The target is homoserine O-acetyltransferase from Vibrio.

Target sequence: MKSIKLLLILVSLFSSHVAFSNEFYSEKHHGNVQFYSLGDFELESDQILRDAQLAYTTHGRLNKDKDNAILVTTWYGATNKVMDDVYIGPDKALNPDKYFIVVVNQLGNGLSTSPNNSKTQPDGTFPKLSISDDVWAQHQLLSDKFGIKQLALVVGGSMGAQQVWEWAVRYPDMVQRAAPIAGTATNSAMASLISATLEDAIISDPAFSEGDYDDYRNVNDGLSRHADLWSVFGFSEDFYDQQLYKKLGFQSVDSFLDGATRRSFTSMEPNVLLSMIDKWQSHDVTLPGKSLEQTLHGIRALTYIMSIDTDGVFPPHELKKLQTITPNSTYKELKTPYGHFALAGLDNHFVEQVDENLSELLNLSAKK

Starting minibinder sequence: GLTYIQLFLVYSRPLQMAQNTAAYIEDNRGVMSDDELDDVAADTIAEIYEIYRENGISTDELDAADAEADG

Backbone model:
Amino acid sequence: MKSIKLLLILVSLFSSHVAFSNEFYSEKHHGNVQFYSLGDFELESDQILRDAQLAYTTHGRLNKDKDNAILVTTWYGATNKVMDDVYIGPDKALNPDKYFIVVVNQLGNGLSTSPNNSKTQPDGTFPKLSISDDVWAQHQLLSDKFGIKQLALVVGGSMGAQQVWEWAVRYPDMVQRAAPIAGTATNSAMASLISATLEDAIISDPAFSEGDYDDYRNVNDGLSRHADLWSVFGFSEDFYDQQLYKKLGFQSVDSFLDGATRRSFTSMEPNVLLSMIDKWQSHDVTLPGKSLEQTLHGIRALTYIMSIDTDGVFPPHELKKLQTITPNSTYKELKTPYGHFALAGLDNHFVEQVDENLSELLNLSAKK
Amino acid sequence: GLTYIQLFLVYSRPLQMAQNTAAYIEDNRGVMSDDELDDVAADTIAEIYEIYRENGISTDELDAADAEADG
């Protein structure tokens, strides 16, 4: 019975690796993570985020003129790690041999000051954040620590694109180029329903206990329902019709849910996810007293607005509309059957399209 | 190194496959022969090897486990 014996040895082997991956927010799993202290940080809401810090990684070196900096933002459910691993390298547009690349963990994501790691404002006492708070904190990091006054590029996907839109609007003299990928400047009714439904999946679990759960593993039912919703609108009809989950190693939709999306999201903190959902669903880049069009007309950055053709979360038509009111912008519709989650690097062809467009954008002369 | 998503898929997916097959074997002990159940385990192991190869992951850990199963 050698194969049965081998199978049981493999269960033990894989279990040890999965047990370590349940420490999702441990900085040792995210590369050479560095921290910048914000101190007691005043939020847009006039609340104070106490003893705040940003977690970030860097690649390359800042040149003498400090004009080769690129800022890379993070998205919902992610840390710096996916951006570091998928989009940055000497064979990529985001090339450490040419650029100083800063990958910043957004506030509330589990590595920067967040519900799971705040000593004075933990869990349900964590203040509500806005995307503008992230951009103010990131600006402080870049200006105070690195003396950066110009960004060659600000790039990010999904919630990271919300930060890119906010950067371009709030700091038009600093941002030379902007690349929001698969994320909008305001939320549509459908996007708001998606985020509310994701929130309700977690909150409706009785073990969530209004954020007073002792251990994230107790909230497994809510986290699993949340993951199942992401499986519906985070991937495409083409992904399921072409059975692309089989290329990921899953022989059925049920095994894909259990082994991929549920496994991923049940490793995360419910309070971290809910803080991120609150920030996502509240995002509107529109400045006080202005329309969206008036607000976007203030953008000076050369902007590549990129969409995913099969995206059910931030669909192409919403991003195409934004291009029509964004000066100095180009619309790029990227092709993949993987849906919104192509951002995570599941489709190499999609990653190559992002890289080609970023290379093109970086080679264009920015306006002064 | 493996991307964040690839790391989860390579270890989490094979764990689930192995656990599901182990449960199937226990449920059918006494209904299926030992040789038939061993073939079921072998099929799952072959699928796990293919996942590693398709993702460009070294099979050294799987090979070490195979050697341990012989001893």

All structures and outcomes described here are computed predictions, not laboratory measurements.

## Variant 1: F8->G/E47->Q

F8 lies in the binder's first helix and E47 in its second. Neither has assignable contacts, since the starting design cannot be placed reliably on the target. With F8->G/E47->Q, the binder may well bind much as before, by prediction. Its placement remains uncertain, and the starting design stays the incumbent, the best design so far.

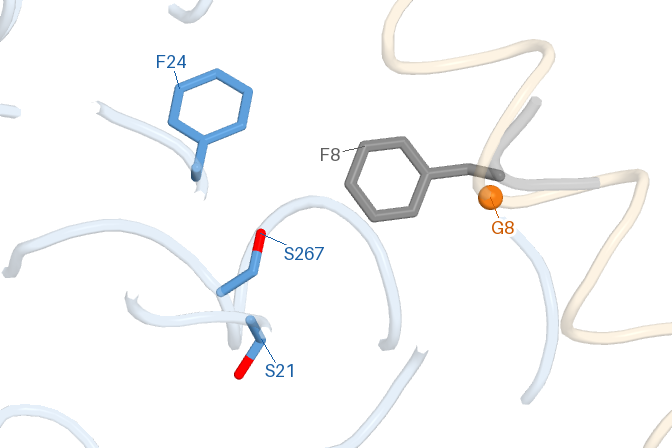
F8->G, with the old side chain in gray, the new residue in orange, and target S21, F24 and S267 in blue. Dashes in these pictures mark polar contacts in a single prediction; the text follows the consensus of the predictions, so the two can differ.

## Variant 2: P14->W

Binder P14 sits within helix 1, also without defined partners. For the P14->W variant, the predicted strength of binding grows greatly, and it becomes the incumbent. The binder now takes a definite position, with W14 against target L10 and F14. Removing proline probably regularizes the helix, and the new nonpolar contacts may also help.

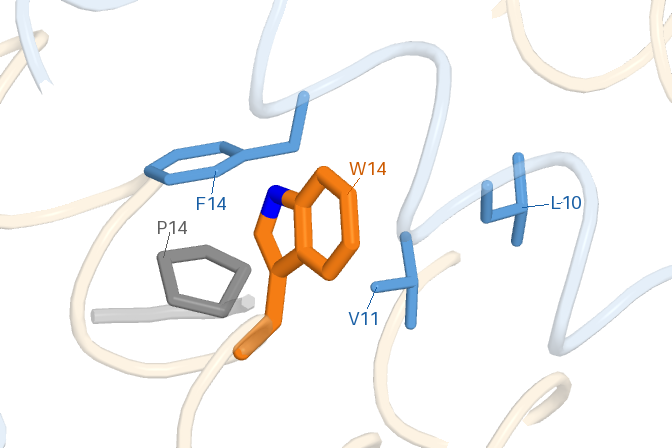
P14->W beside target L10, V11 and F14.

## Variant 3: I25->P

Farther along helix 1, binder I25 rests against target I4. The I25->P variant is expected to show far weaker binding than the incumbent. No reliable arrangement of the complex remains. Proline lacks the amide hydrogen that a helix uses for hydrogen bonding, so it likely distorts the backbone as well as removing a hydrophobic contact.

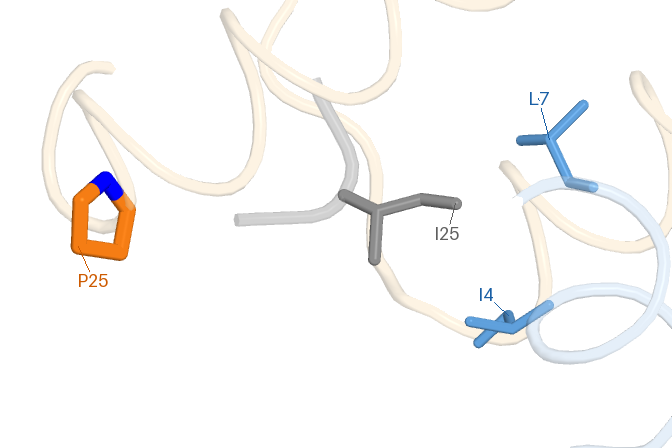
I25->P laid onto the earlier design's pose, with target I4 and L7.

## Variant 4: I5->A

Near the start of helix 1, binder I5 meets target V82. Predicted binding under I5->A is severely impaired. The binder loses its defined position, which suggests that alanine's methyl group is too small to secure this end of the helix.

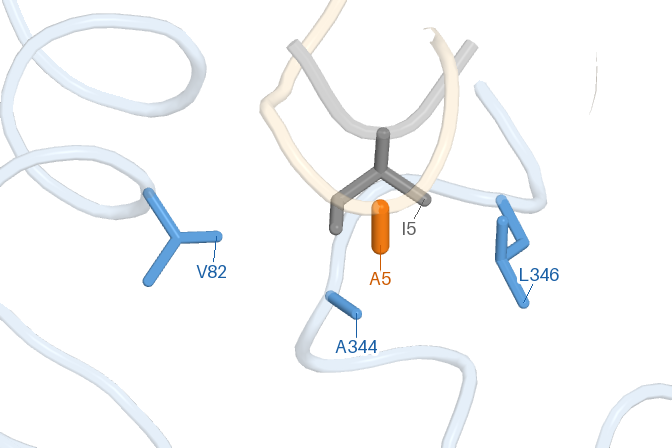
I5->A with target V82, A344 and L346.

## Variant 5: Q19->D

Binder Q19, in helix 1, only grazes target R263. Under Q19->D, computed binding is essentially unaffected, and the incumbent stays. D19 brushes target V11 and forms no salt bridge with the arginine, while binder Y4 gains contact with target V18. Position 19 appears to contribute little.

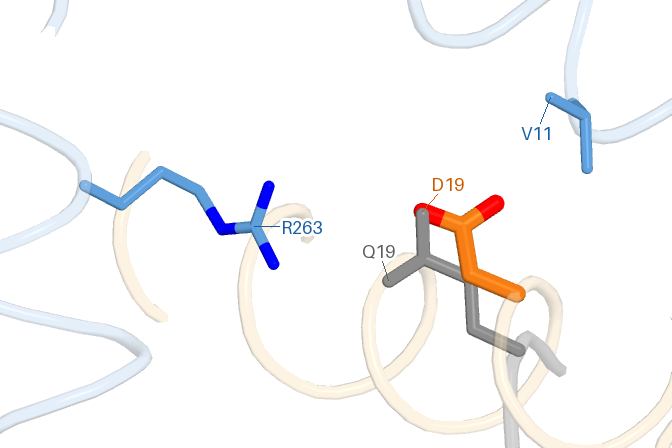
Q19->D with target V11 and R263.

## Variant 6: W14->A/D66->A

Binder W14 covers target L10 and F14, while D66, in helix 3, forms a salt bridge with target K2 and touches L6. Against the target, the W14->A/D66->A variant is predicted to perform far better than the incumbent, and both substitutions are carried forward.

A14 retains the contact with target F14, and A66 that with target L6. Binder E61 now reaches target H17, whereas binder L62 leaves target L10, and the salt bridges from positions 66 and 70 to target K2 disappear. Neither substitution can be credited alone, but tryptophan is evidently dispensable, so its earlier benefit probably came from displacing proline.

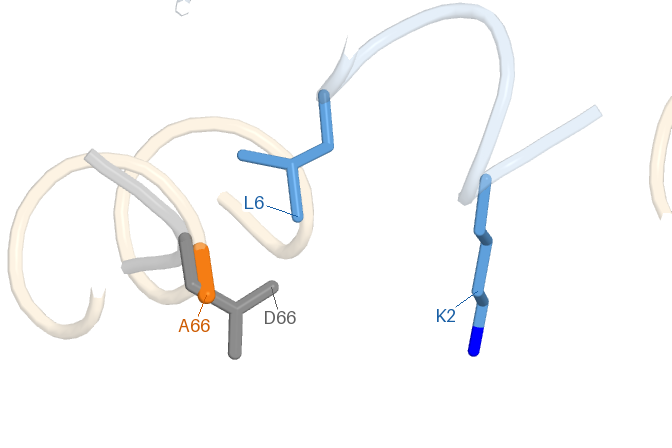
D66->A beside target K2 and L6.

## Variant 7: Y11->E/D70->E

Binder Y11, in helix 1, lies against target H17, and D70, in helix 3, skims target K2. With Y11->E/D70->E, the binder may well bind less avidly, according to the prediction. E11 keeps the contact with H17 and adds a hydrogen bond, but E70 has no stable partner. Binder I5 shifts from target V82 to L346, and binder E61 loses H17. The new bond may not repay these rearrangements, though either substitution could be responsible.

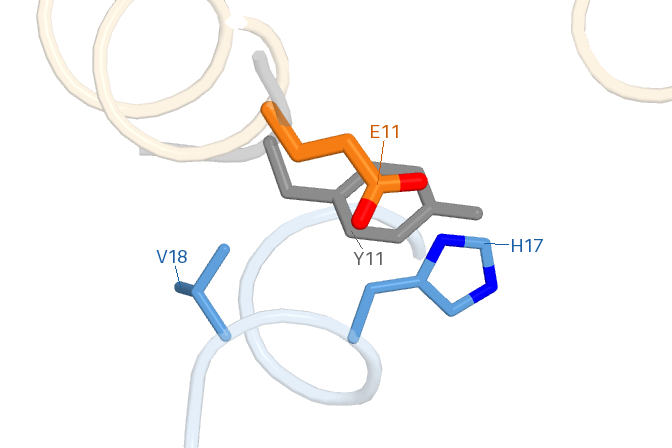
Y11->E with target H17 and V18.

## Variant 8: T3->Y/Y52->R

T3, in the binder's opening loop, contacts target D85 and V86, and Y52, in helix 2, contacts target F14. For the T3->Y/Y52->R variant, the modelled strength of binding shrinks sharply. The binder can no longer be placed with confidence. Tyrosine may crowd the loop's site, or arginine may suit the phenyl ring poorly; the two effects cannot be separated.

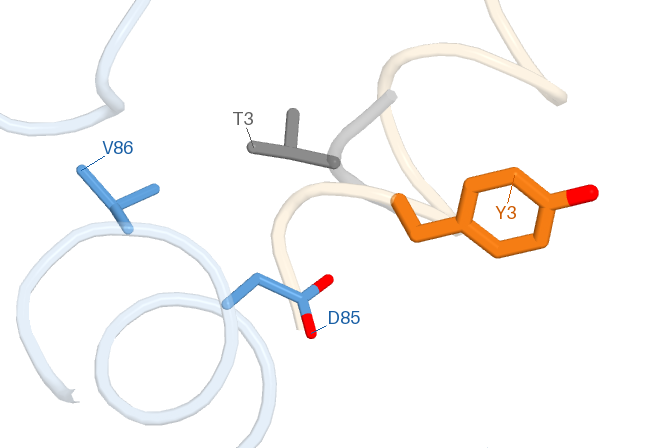
T3->Y superimposed on the earlier design's pose, with target D85 and V86.

## Variant 9: A18->F/G71->W

Binder A18, in helix 1, touches target F14, and the terminal G71 just reaches target K5. The A18->F/G71->W variant is expected to show weaker binding than the incumbent.

F18 contacts target L7, L10 and F14, while W71 lies against target K2, S3 and L6 and hydrogen bonds to S3. However, binder I45, I48 and E61 lose target L7, F14 and L13, respectively. One or both large rings seem to make their contacts at the expense of existing packing.

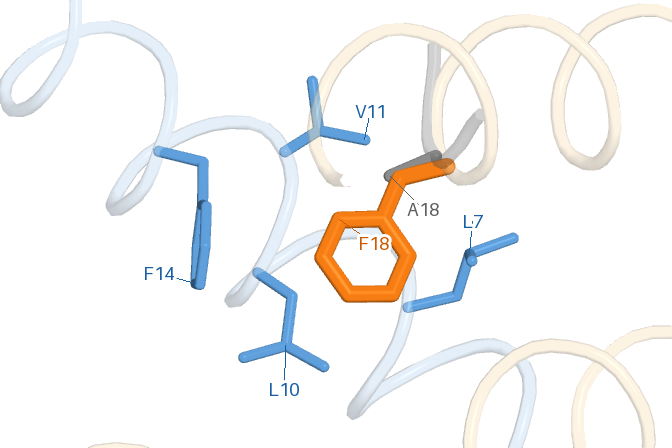
A18->F among target L7, L10, V11 and F14.

## Variant 10: Y52->D

This substitution changes only binder Y52, a partner of target F14. Computed binding under Y52->D is impaired. D52 makes no lasting target contact, and gains elsewhere, including binder Y11 on target F14 and binder L62 on target L10, do not compensate. A short carboxylate is probably a poor replacement for an aromatic ring beside phenylalanine.

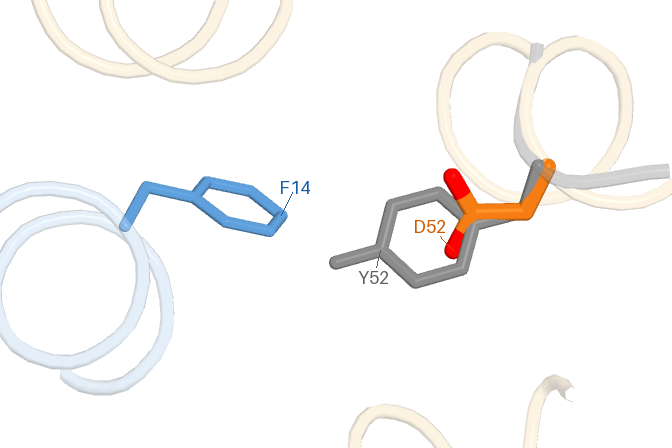
Y52->D with target F14.

## Variant 11: I48->K

One turn earlier in helix 2, binder I48 also leans on target F14. Under I48->K, predicted binding is much worse. K48 still touches the ring, but binder R13 loses its hydrogen bond to the backbone of target G249. The likely cost is that of placing a charge in a nonpolar cluster.

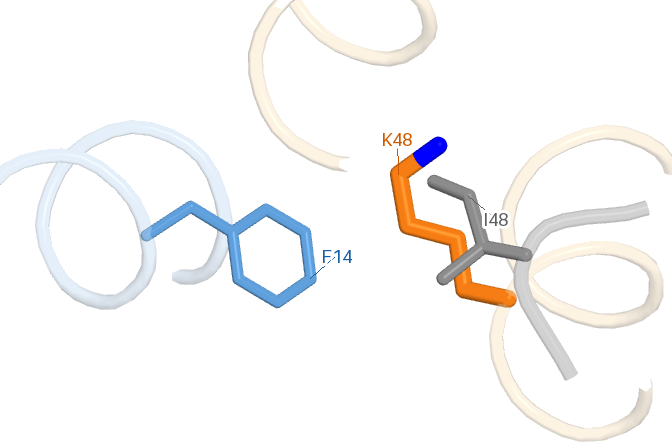
I48->K beside target F14.

## Variant 12: Q19->M/A66->N

In the incumbent, Q19 rests on target V11 and A66 on target L6. The Q19->M/A66->N variant is predicted to perform on par with the incumbent and is not retained. Both contacts persist, and target K2 gains a hydrogen bond from N66 and a salt bridge from binder D70. Binder A69 loses its backbone hydrogen bond with target K5, so these polar changes may offset one another or simply matter little.

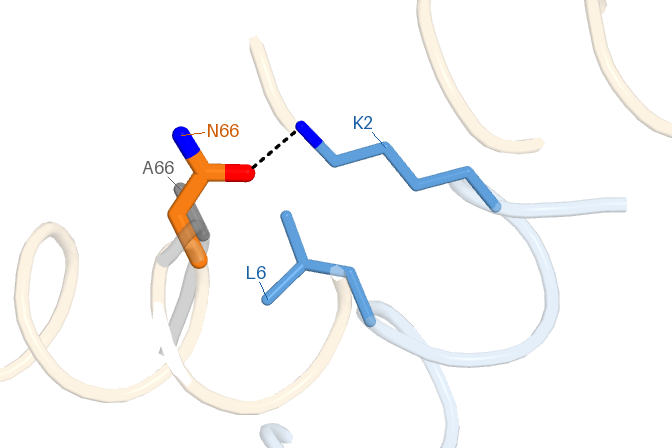
A66->N with target K2 and L6.

## Variant 13: L62->R

Binder L62 contacts target F14 from helix 3. With L62->R, the modelled binder may well bind less avidly. R62 merely brushes target L6. Binder Y49 moves against target L10 and F14, while binder Y52 loses F14 and E61 loses target H17. The long, charged side chain apparently unsettles the hydrophobic cluster.

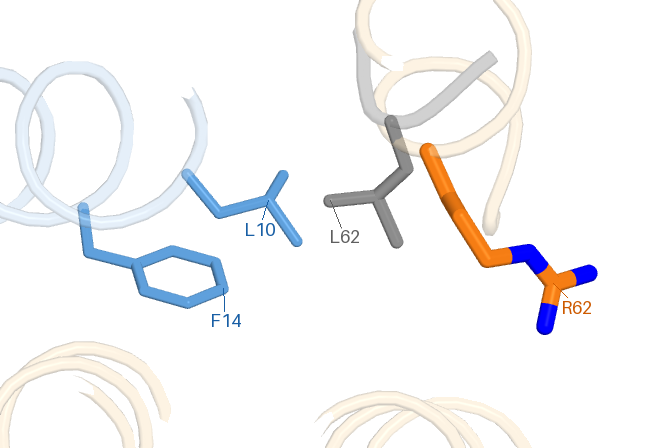
L62->R with target L10 and F14.

## Variant 14: D70->S

Near the binder's C terminus, D70 makes marginal contact with target K2. For the D70->S variant, the predicted strength of binding persists, and the incumbent is unchanged. S70 hydrogen bonds to K2, an interaction probably worth little where water can compete.

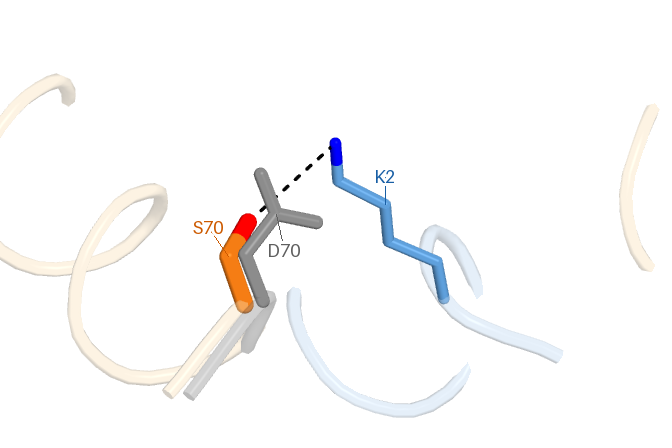
D70->S beside target K2.

## Variant 15: D38->S

Binder D38, in helix 2, hydrogen bonds to the backbone of target M1, K2, S3 and I4, at the start of a helix. The D38->S variant is expected to show binding on par with the incumbent and is not adopted. S38 only grazes target M1, S3 and I4. Binder D70 gains a salt bridge to target K2, and A69 loses its backbone bond with target K5. Although aspartate suits a helix's N terminus, this cap seems dispensable.

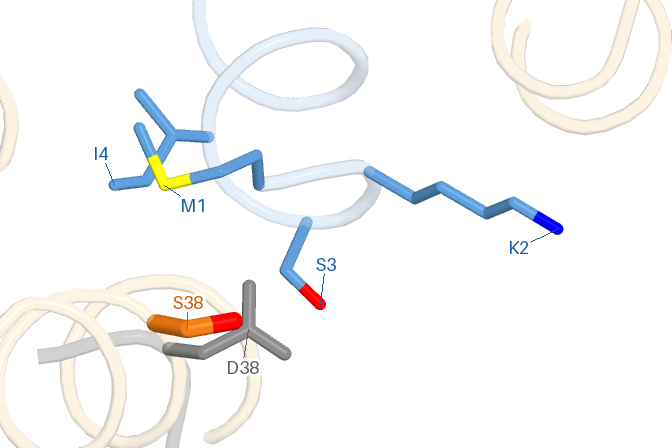
D38->S with target M1, K2, S3 and I4.

## Variant 16: R13->L/A22->L

In helix 1, binder R13 lies on target G249 and F250 and hydrogen bonds to the G249 backbone, while A22 scarcely reaches target L7 and L8. Predicted binding under R13->L/A22->L is improved, and this variant becomes the incumbent.

Binder L13 keeps the packing without the hydrogen bond, and L22 settles against both target leucines. Target L7 gains binder A18 and loses A41, and binder L15 leaves target S15. Better nonpolar matching plausibly explains the gain, but each substitution's share is unknown.

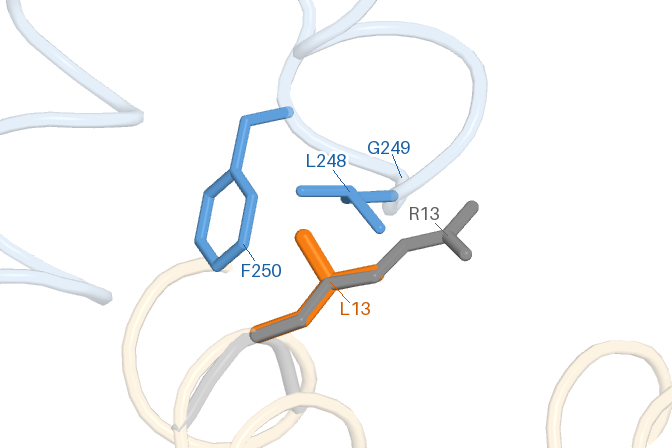
R13->L with target L248, G249 and F250.

## Variant 17: A41->N/A69->F

Binder A41, in helix 2, fits against target S3 and I4. Binder A69, in helix 3, touches target K5 and L6 and has a backbone hydrogen bond with K5. Under A41->N/A69->F, computed binding is far worse.

N41 hydrogen bonds to target S3 and touches L7, while F69 spreads over target K2, K5 and L6. Binder I25 loses target I4, and D38 loses its packing with target M1 and its bond to K2. Added bulk at either position may push the target's N-terminal helix out of its seat.

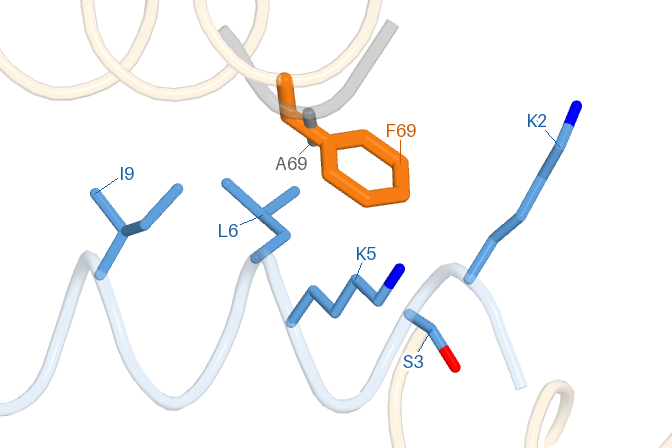
A69->F with target K2, S3, K5, L6 and I9.

## The resulting design

Variant 16 is the best overall, carrying R13->L/P14->A/A22->L/D66->A relative to the start. It is predicted to bind far better than the starting design, with a confidently modelled interface.

Final sequence: GLTYIQLFLVYSLALQMAQNTLAYIEDNRGVMSDDELDDVAADTIAEIYEIYRENGISTDELDAAAAEADG

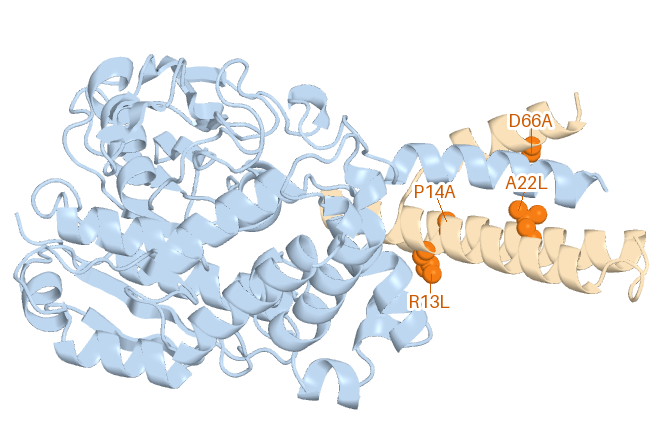
The whole final complex, with the target in pale blue, the binder in pale orange, and side chains that differ from the start as orange spheres.

The predictions favor a binder that cradles the target's hydrophobic N-terminal helix. Binder I48, Y52 and L62 surround target F14 and call for aliphatic or aromatic side chains, since a charge at any of them weakens predicted binding. Binder L22 and I25 extend this nonpolar surface to target I4, L7 and L8. Helix 1 also reaches the body of the enzyme, with a sizeable hydrophobic residue favored at position 5, against target V82 and A344, and leucine accommodated at 13, against target G249 and F250.

The favored design keeps alanine at binder positions 14, 18, 41, 66 and 69, although the evidence for small size comes from paired substitutions. Binder positions 19, 38 and 70 tolerate some change, and extra polar bonds to target K2 bring no evident benefit. The predictions argue against proline in helix 1, charge around target F14, and bulky additions that displace established packing.